The target is a bacterial Fic family protein, possibly a single domain of it. The binder is a nanobody directed at a surface where helix, strand and loop residues meet.

Target sequence: MNDQPWSHLITLNSVVDMHRESIARFGGDPFPEPVPGCVESSLGAAWNAELYAAKPGSVPGLCFAGCLLFYLIRNHCFVDGNKRAAWAASMEVLRTLGLTVHASDHEAEEFCLDVITGRASVHTGIDVCLWLAPRLLGLPDRR

Starting nanobody sequence: DVQLVESGGGLVQPGGSLRLSCAASESISRYLTMAWYRQGPGEQRELVAVIVGESYTLYADSVKGRFTISRDNAKNMVYLLMSNLRPEDTAVYYCNRSPDAPWGQGTQVTVSS

Backbone model:
């Protein structure tokens, strides 16, 4: 039964599939997964951050998207392709919310490097949300 | 593109308060985000506050608890209420809908005794 509180936004299997797709497309070691439960723990930690940040007027899931990017990168859940998997997972959460991020591939890669290093004041998952928020665009809806 | 005019800056003492205003030339209700940035002498422009939708706000750690961003879509205005100002808050302040959109001239805030 897939009844985790975040399952309407993204699932463990979706993150693993995105990683495998990224490796197939861009190369790297598709196996093994280095730490059992790492992706699930990252999802849980990001959801706890979402709940902690919740307040009237919140955009449900935005904090989760940013913190998921942060934890997937910092926890190093895959042998290769952590940045790309983390980015893809965060973008999938945002797409489910009807949002996209206006950033070039270069800007996205440089930002993910900043997450790894803690440069540019990226020290927490909230700092990722702060970077994402002004770059958010709404997806075209049915009208 | 929308034109943005920042105002409300000035010289204040440490611990003082200011309210910055951002007047838009056309409706801002269609922009999901509005934000305030600042640029100090010799520094890069940095994000200080963002408002997503009507009321979801995020702040840089350096201003959290002291600054409040708000927007009034009916008046096409974005505001930044700054309190307990410090010398480090000295900068030109800009509002914008995204970091890639055209910038206004900004408004100077100087915090000095």
């Amino acid at each position: 039964m897939n009844d985790q509180p975040w399952s309407h936004l993204i699932t463990l299997n979706s993150v693993v599939d995105m990683h495998r797709e990224s490796i197939a497309r861009f190369g790297g070691d598709p196996f093994p997964e280095p730490v059992p439960g790492c992706v699930e723990s990252s999802l849980g930690a990001a959801w706890n951050a979402e709940l902690y940040a919740a307040k009237p007027g919140s955009v449900p899931g935005l904090c989760f998207a940013g913190c998921l990017l942060f934890y997937l990168i910092r926890n190093h859940c895959f042998v290769d392709g952590n940045k790309r998997a983390a980015w893809a997972a965060s973008m999938e959460v945002l797409r489910t919310l009807g949002l996209t991020v206006h950033a070039s591939d270069h800007e996205a890669e440089e930002f993910c490097l900043d997450v790894i290093t803690g440069r540019a004041s990226v020290h927490t998952g909230i700092d990722v949300c702060l970077w994402l928020a002004p770059r958010l665009l709404g997806l075209p809806d049915r009208r | 593109d929308v034109q943005l005019v920042e105002s409300g800056g000035g010289l204040v003492q440490p611990g003082g308060s200011l309210r910055l205003s951002c007047a838009a030339s056309e409706s801002i209700s269609r922009y999901l985000t509005m934000a305030w940035y600042r640029q100090g002498p010799g520094e890069q422009r940095e994000l200080v506050a963002v408002i997503v939708g009507e009321s979801y706000t995020l702040y840089a750690d350096s201003v959290k608890g002291r600054f409040t961003i708000s927007r009034d879509n009916a008046k096409n205005m974005v505001y930044l209420l700054m309190s307990n100002l410090r010398p480090e808050d000295t900068a030109v302040y800009y509002c914008n809908r995204s970091p890639d959109a055209p910038w206004g001239q900004g408004t100077q805030v100087t915090v000095s005794s």

Numbering runs sequentially along each chain and follows no antibody scheme. All structures and binding outcomes here are computed rather than measured.

In the starting model, binder T33, L47, V50, L58 and P99 cover the target helix spanning C129 to R135. Binder L32 rests on the target's strand residues L136 and L137, binder V52 and Y56 meet the target region from K55 to L62, and binder D100 hydrogen bonds to target H102. Each mutant is made from the incumbent, the best nanobody so far, and its changes are discarded unless stated otherwise.

The mutant with T to P at position 33 and P to S at position 99 is predicted to bind far less tightly than the incumbent. Binder T33 in CDR1 and P99 in CDR3 both lie against target P134, and P99 also contacts target R135. The mutant cannot be placed reliably. Adding one proline and removing another may disturb both loops, but the two effects cannot be separated.

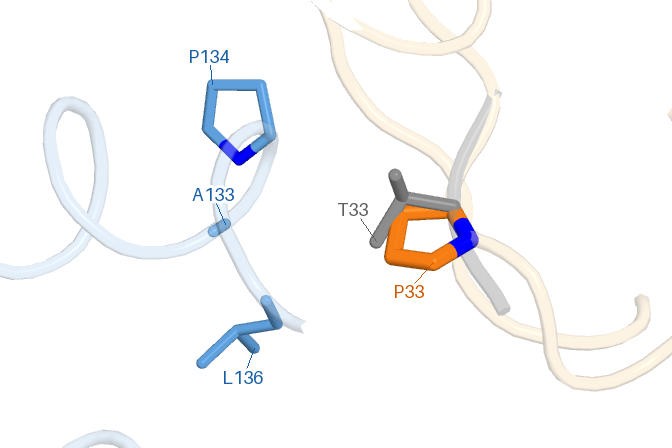
T to P at position 33, overlaid on the earlier pose near target A133, P134 and L136, with the old side chain gray, the new one orange and target residues blue. Throughout, dashed lines are the polar contacts of just the one model drawn; the text goes by what most predictions agree on, which may be fewer bonds.

With S to T at position 55 and Y to M at position 56, engagement with the target likely fades. In CDR2, T55 gains a hydrogen bond to the backbone of target G57. M56 keeps the tyrosine's contacts with target S58, V59 and L62 but loses K55. Replacing a ring with a flexible chain may cost more than the new bond returns.

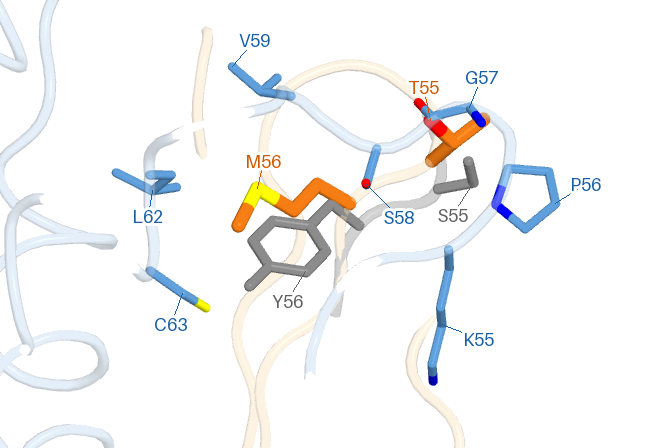
Y to M at position 56 and S to T at position 55, beside target K55 to V59 and L62.

Changing L to Y at position 58 pushes predicted binding sharply downward. This CDR2 leucine sits against target C129 and L130, and the tyrosine mutant yields no dependable complex. The helix surface probably lacks room for a larger ring with a polar tip.

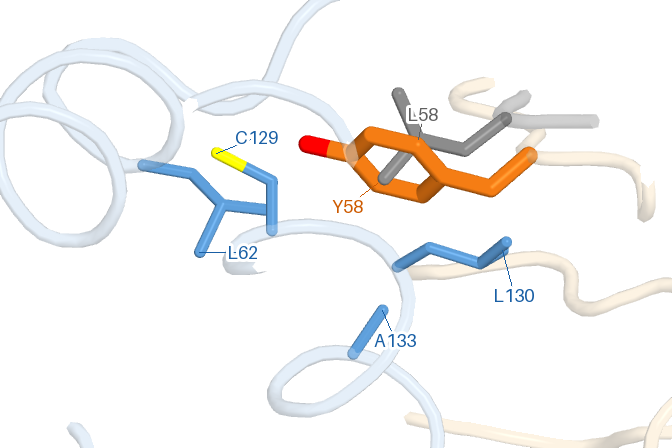
L to Y at position 58, with target L62, C129, L130 and A133.

The mutant with T to D at position 57 is predicted to bind more tightly than the incumbent. The CDR2 threonine only grazes target K55, whereas aspartate forms a salt bridge with it and adds a backbone hydrogen bond. Pairing a negative charge with this loop lysine plausibly explains the gain, and D57 is carried forward.

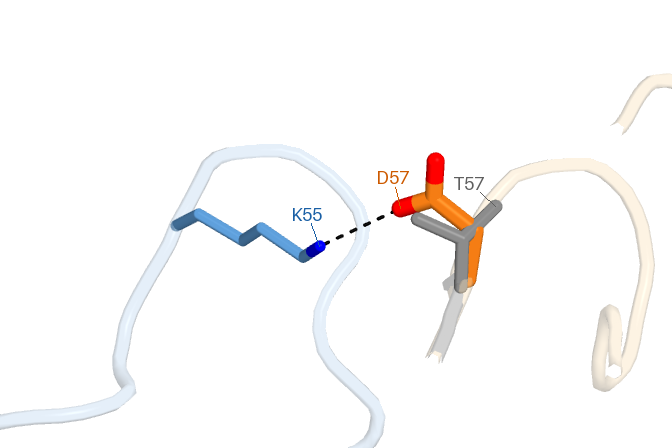
T to D at position 57, with target K55.

With S to Y at position 55 and Y to F at position 59, engagement likely weakens. Binder Y55 leans on target G57, which serine only brushed, while binder position 59 stays at the fringe of target L130 with either ring. These CDR2 contacts do not explain the loss.

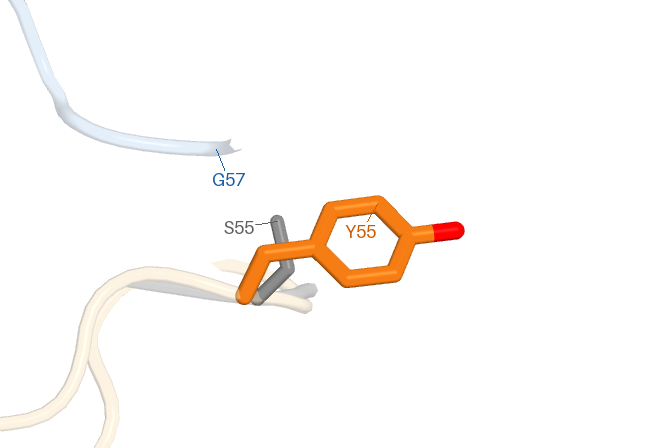
S to Y at position 55, with target G57.

Together, T to I at position 33 and P to T at position 99 drive predicted binding far lower. Binder I33 still touches target P134, but T99 has no persistent contact where proline met target P134 and R135. Losing the proline's packing and rigidity is a reasonable explanation, although the isoleucine may contribute.

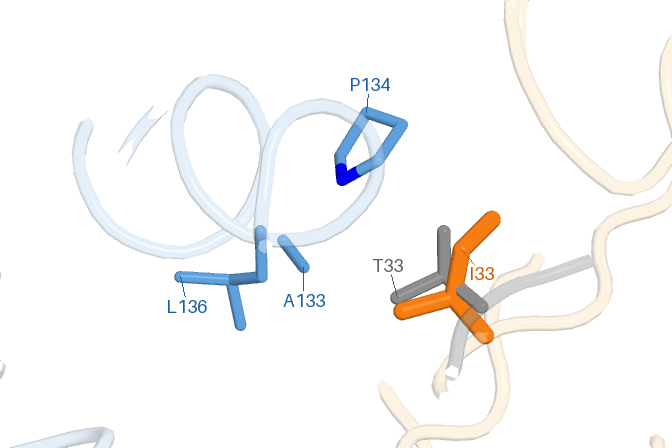
T to I at position 33, with target A133, P134 and L136.

The mutant with L to W at position 32 is expected to bind much less tightly than the incumbent. The CDR1 leucine fits against target L136 and L137, and no trustworthy binding arrangement emerges with tryptophan. Both side chains are hydrophobic, so the indole's size or shape is the likelier problem.

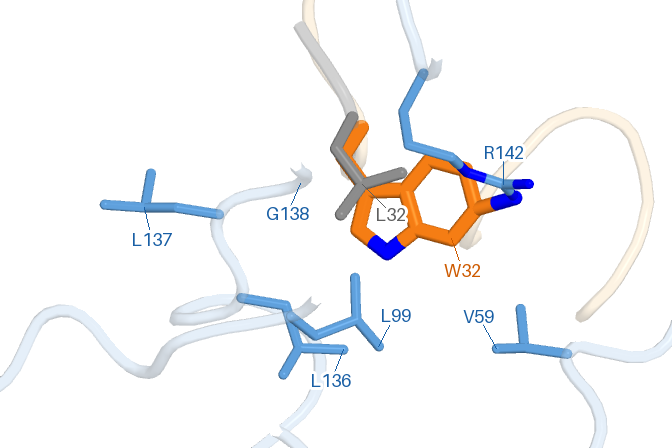
L to W at position 32, with target V59, L99, L136 to G138 and R142.

With R to Y at position 97, engagement likely remains steady. Either CDR3 side chain makes only glancing contact with target P134, which may be why removing the charge matters so little. The incumbent keeps R97.

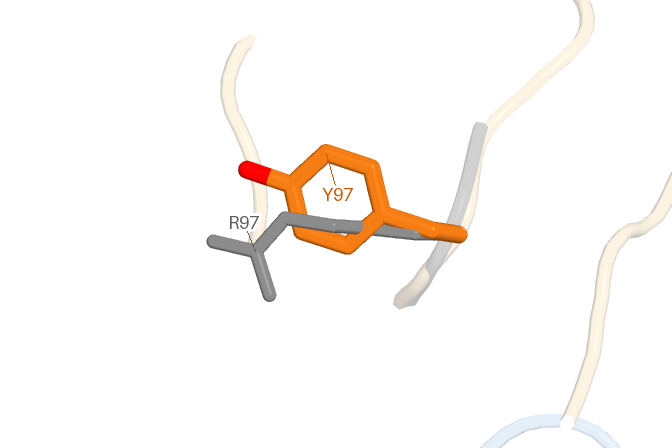
R to Y at position 97, with no target residue near enough to draw.

Combining L to I at position 32 with V to F at position 52 sends predicted binding steeply downward. In the incumbent, L32 contacts target L136 and L137, and V52 in CDR2 contacts target V59 and L62. The mutant's placement is uncertain. Phenylalanine may crowd its patch, or isoleucine's different branching may fit the strand poorly.

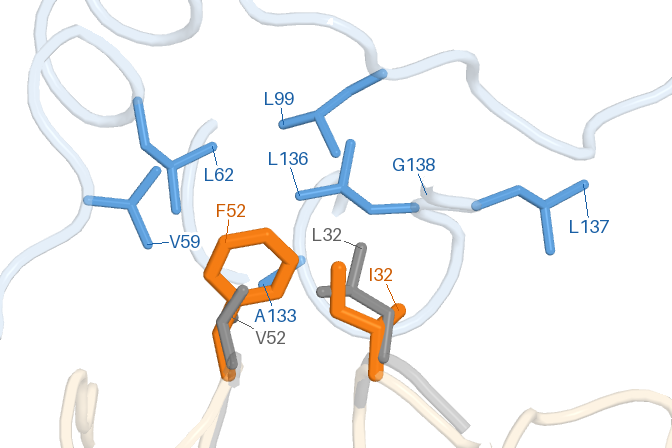
V to F at position 52 and L to I at position 32, with target V59, L62, A133, L136 and L137.

The mutant with L to N at position 32 and P to Y at position 99 is predicted to bind far more weakly than the incumbent. The original residues cover target L136 and L137, and P134 and R135, respectively, and no reliable pose is found without them. A polar amide facing leucines and a bulky ring replacing proline could each be responsible.

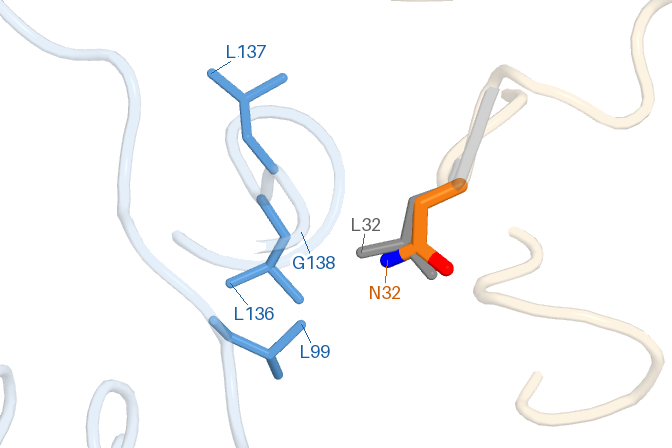
L to N at position 32, overlaid on the earlier pose near target L99 and L136 to G138.

With T to S at position 33 and Y to H at position 56, engagement likely intensifies. Binder S33 trades packing against target P134 for a hydrogen bond to the backbone of target A133. Binder H56 gives up target K55, retains S58, V59 and L62, and hydrogen bonds to the V59 backbone. Nearby, binder V52 reaches target A133 and binder S55 bonds to the backbone of target G57, although binder D57 loses its backbone hydrogen bond to K55. The smaller polar residues may let the loops settle against the target's main chain. Neither change can be credited alone, and both are carried forward.

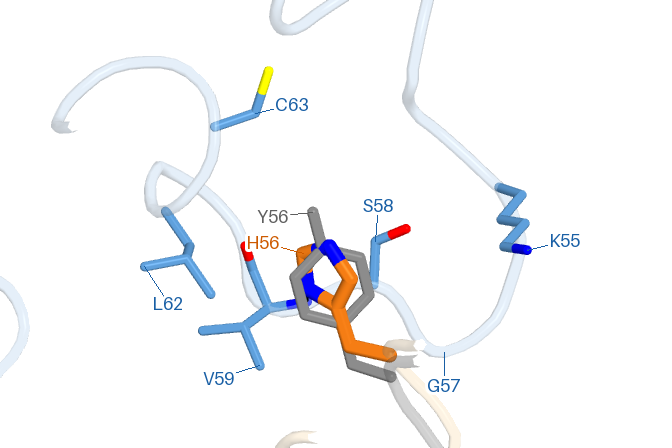
Y to H at position 56, with target K55, G57, S58, V59 and L62.

Pairing L to R at position 32 with D to H at position 100 pushes predicted binding strongly downward. In CDR3, H100 replaces a repulsion from target E107 with a hydrogen bond, and it lies against target H102 while bonding to its backbone. Binder R32 keeps target L136 and gains L99 but loses L137. Since the histidine contacts look favorable, the charge placed among leucines is the more probable cause.

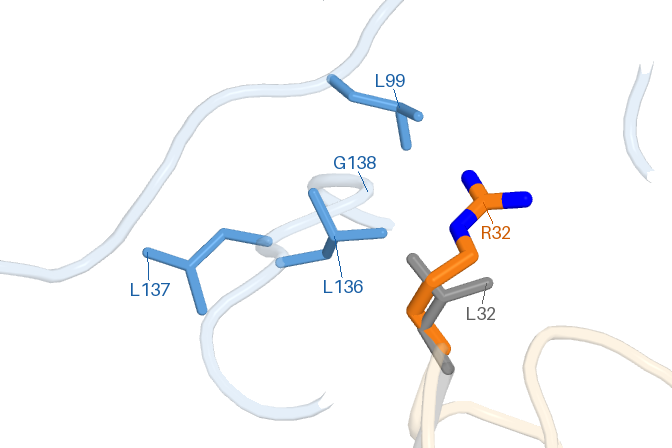
L to R at position 32, with target L99 and L136 to G138.

The mutant with V to Y at position 50 is computed to bind far less tightly than the incumbent. This CDR2 valine sits directly on target A133 and P134. The mutant has no well-defined position on the target, perhaps because tyrosine is too large to let the surfaces meet.

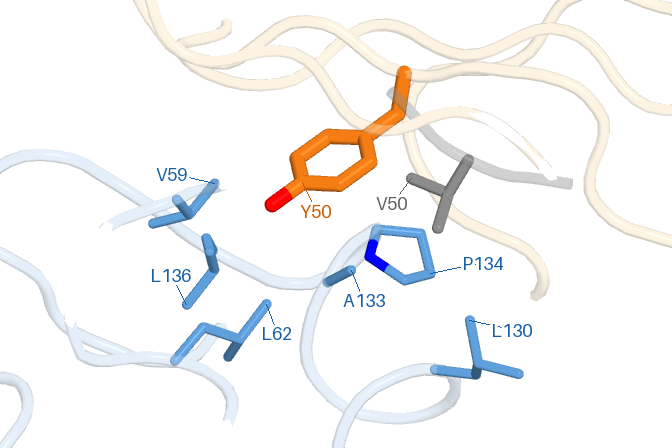
V to Y at position 50, with target V59, L62, L130, A133, P134 and L136.

With L to V at position 32 and D to H at position 100, engagement likely strengthens. Binder V32 retains target L136 and L137 and adds L99. Binder H100 again contacts target H102, bonds to its backbone and bonds to target E107, where aspartate faced a like charge. This mutant differs from the R32 mutant only at position 32, so valine is clearly favored over arginine there. The gain over the incumbent could come from either change, and both are kept.

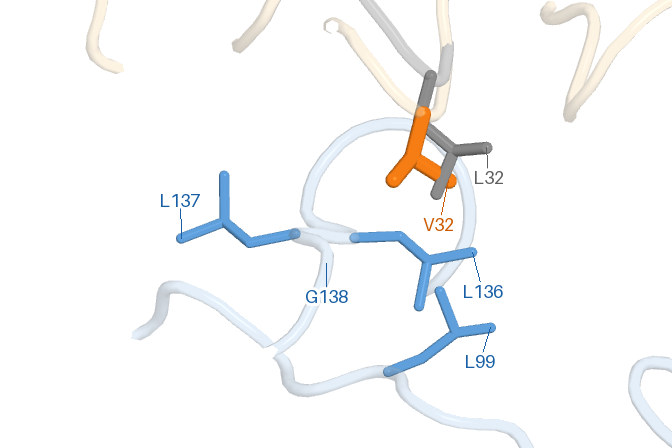
L to V at position 32, with target L99 and L136 to G138.

Changing V to F at position 32 and V to T at position 52 moves predicted binding far downward. Binder V32 touches target L99, L136 and L137, while binder V52 now nestles among target V59, L62, A133 and L136. No convincing complex is obtained for the mutant. Phenylalanine may be too bulky, as tryptophan seemed to be, and threonine would bring a hydroxyl into nonpolar surroundings.

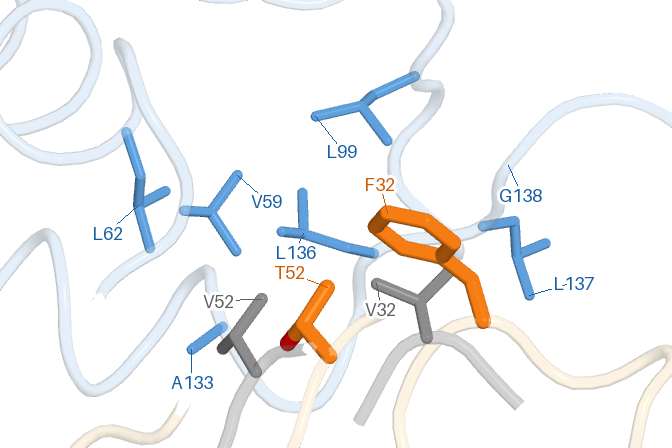
V to F at position 32 and V to T at position 52, with target V59, L62, L99, A133, L136 and L137.

The best design overall carries V32, S33, H56, D57 and H100. Its interface is modelled with confidence, and it is predicted to bind far more tightly than the starting nanobody.

Final nanobody sequence: DVQLVESGGGLVQPGGSLRLSCAASESISRYVSMAWYRQGPGEQRELVAVIVGESHDLYADSVKGRFTISRDNAKNMVYLLMSNLRPEDTAVYYCNRSPHAPWGQGTQVTVSS

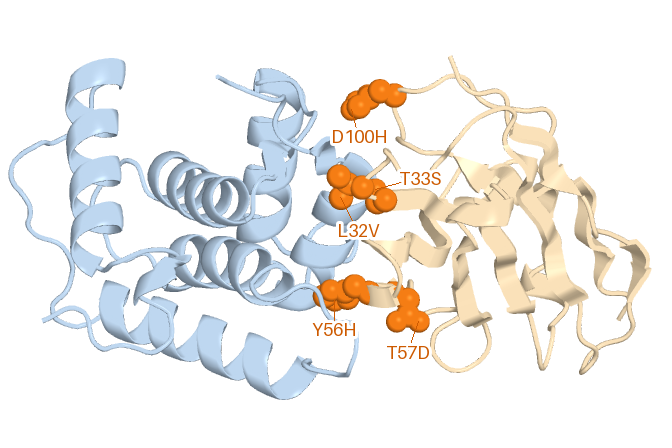
The final complex, with the target pale blue, the binder pale orange and side chains that differ from the start as orange spheres.

The predictions favor a compact nonpolar core on the binder: V32 on the target's strand leucines, V52 between its loop, helix and strand, and L47, V50, L58 and P99 along the helix from C129 to R135. Around this core, they favor modestly sized polar residues that bond to the target backbone, as binder S33, S55 and H56 do. They also favor an acidic residue at position 57 facing target K55, the only gain traced to a single change. Histidine at position 100 appears to suit target H102 and E107, though it is never tested alone.

The clearest things to avoid are large aromatic residues at binder positions 32, 50 and 58, and arginine at 32. Paired changes also argue, less directly, against asparagine at 32, bulky or polar residues at 52, methionine at 56 and replacing the proline at 99.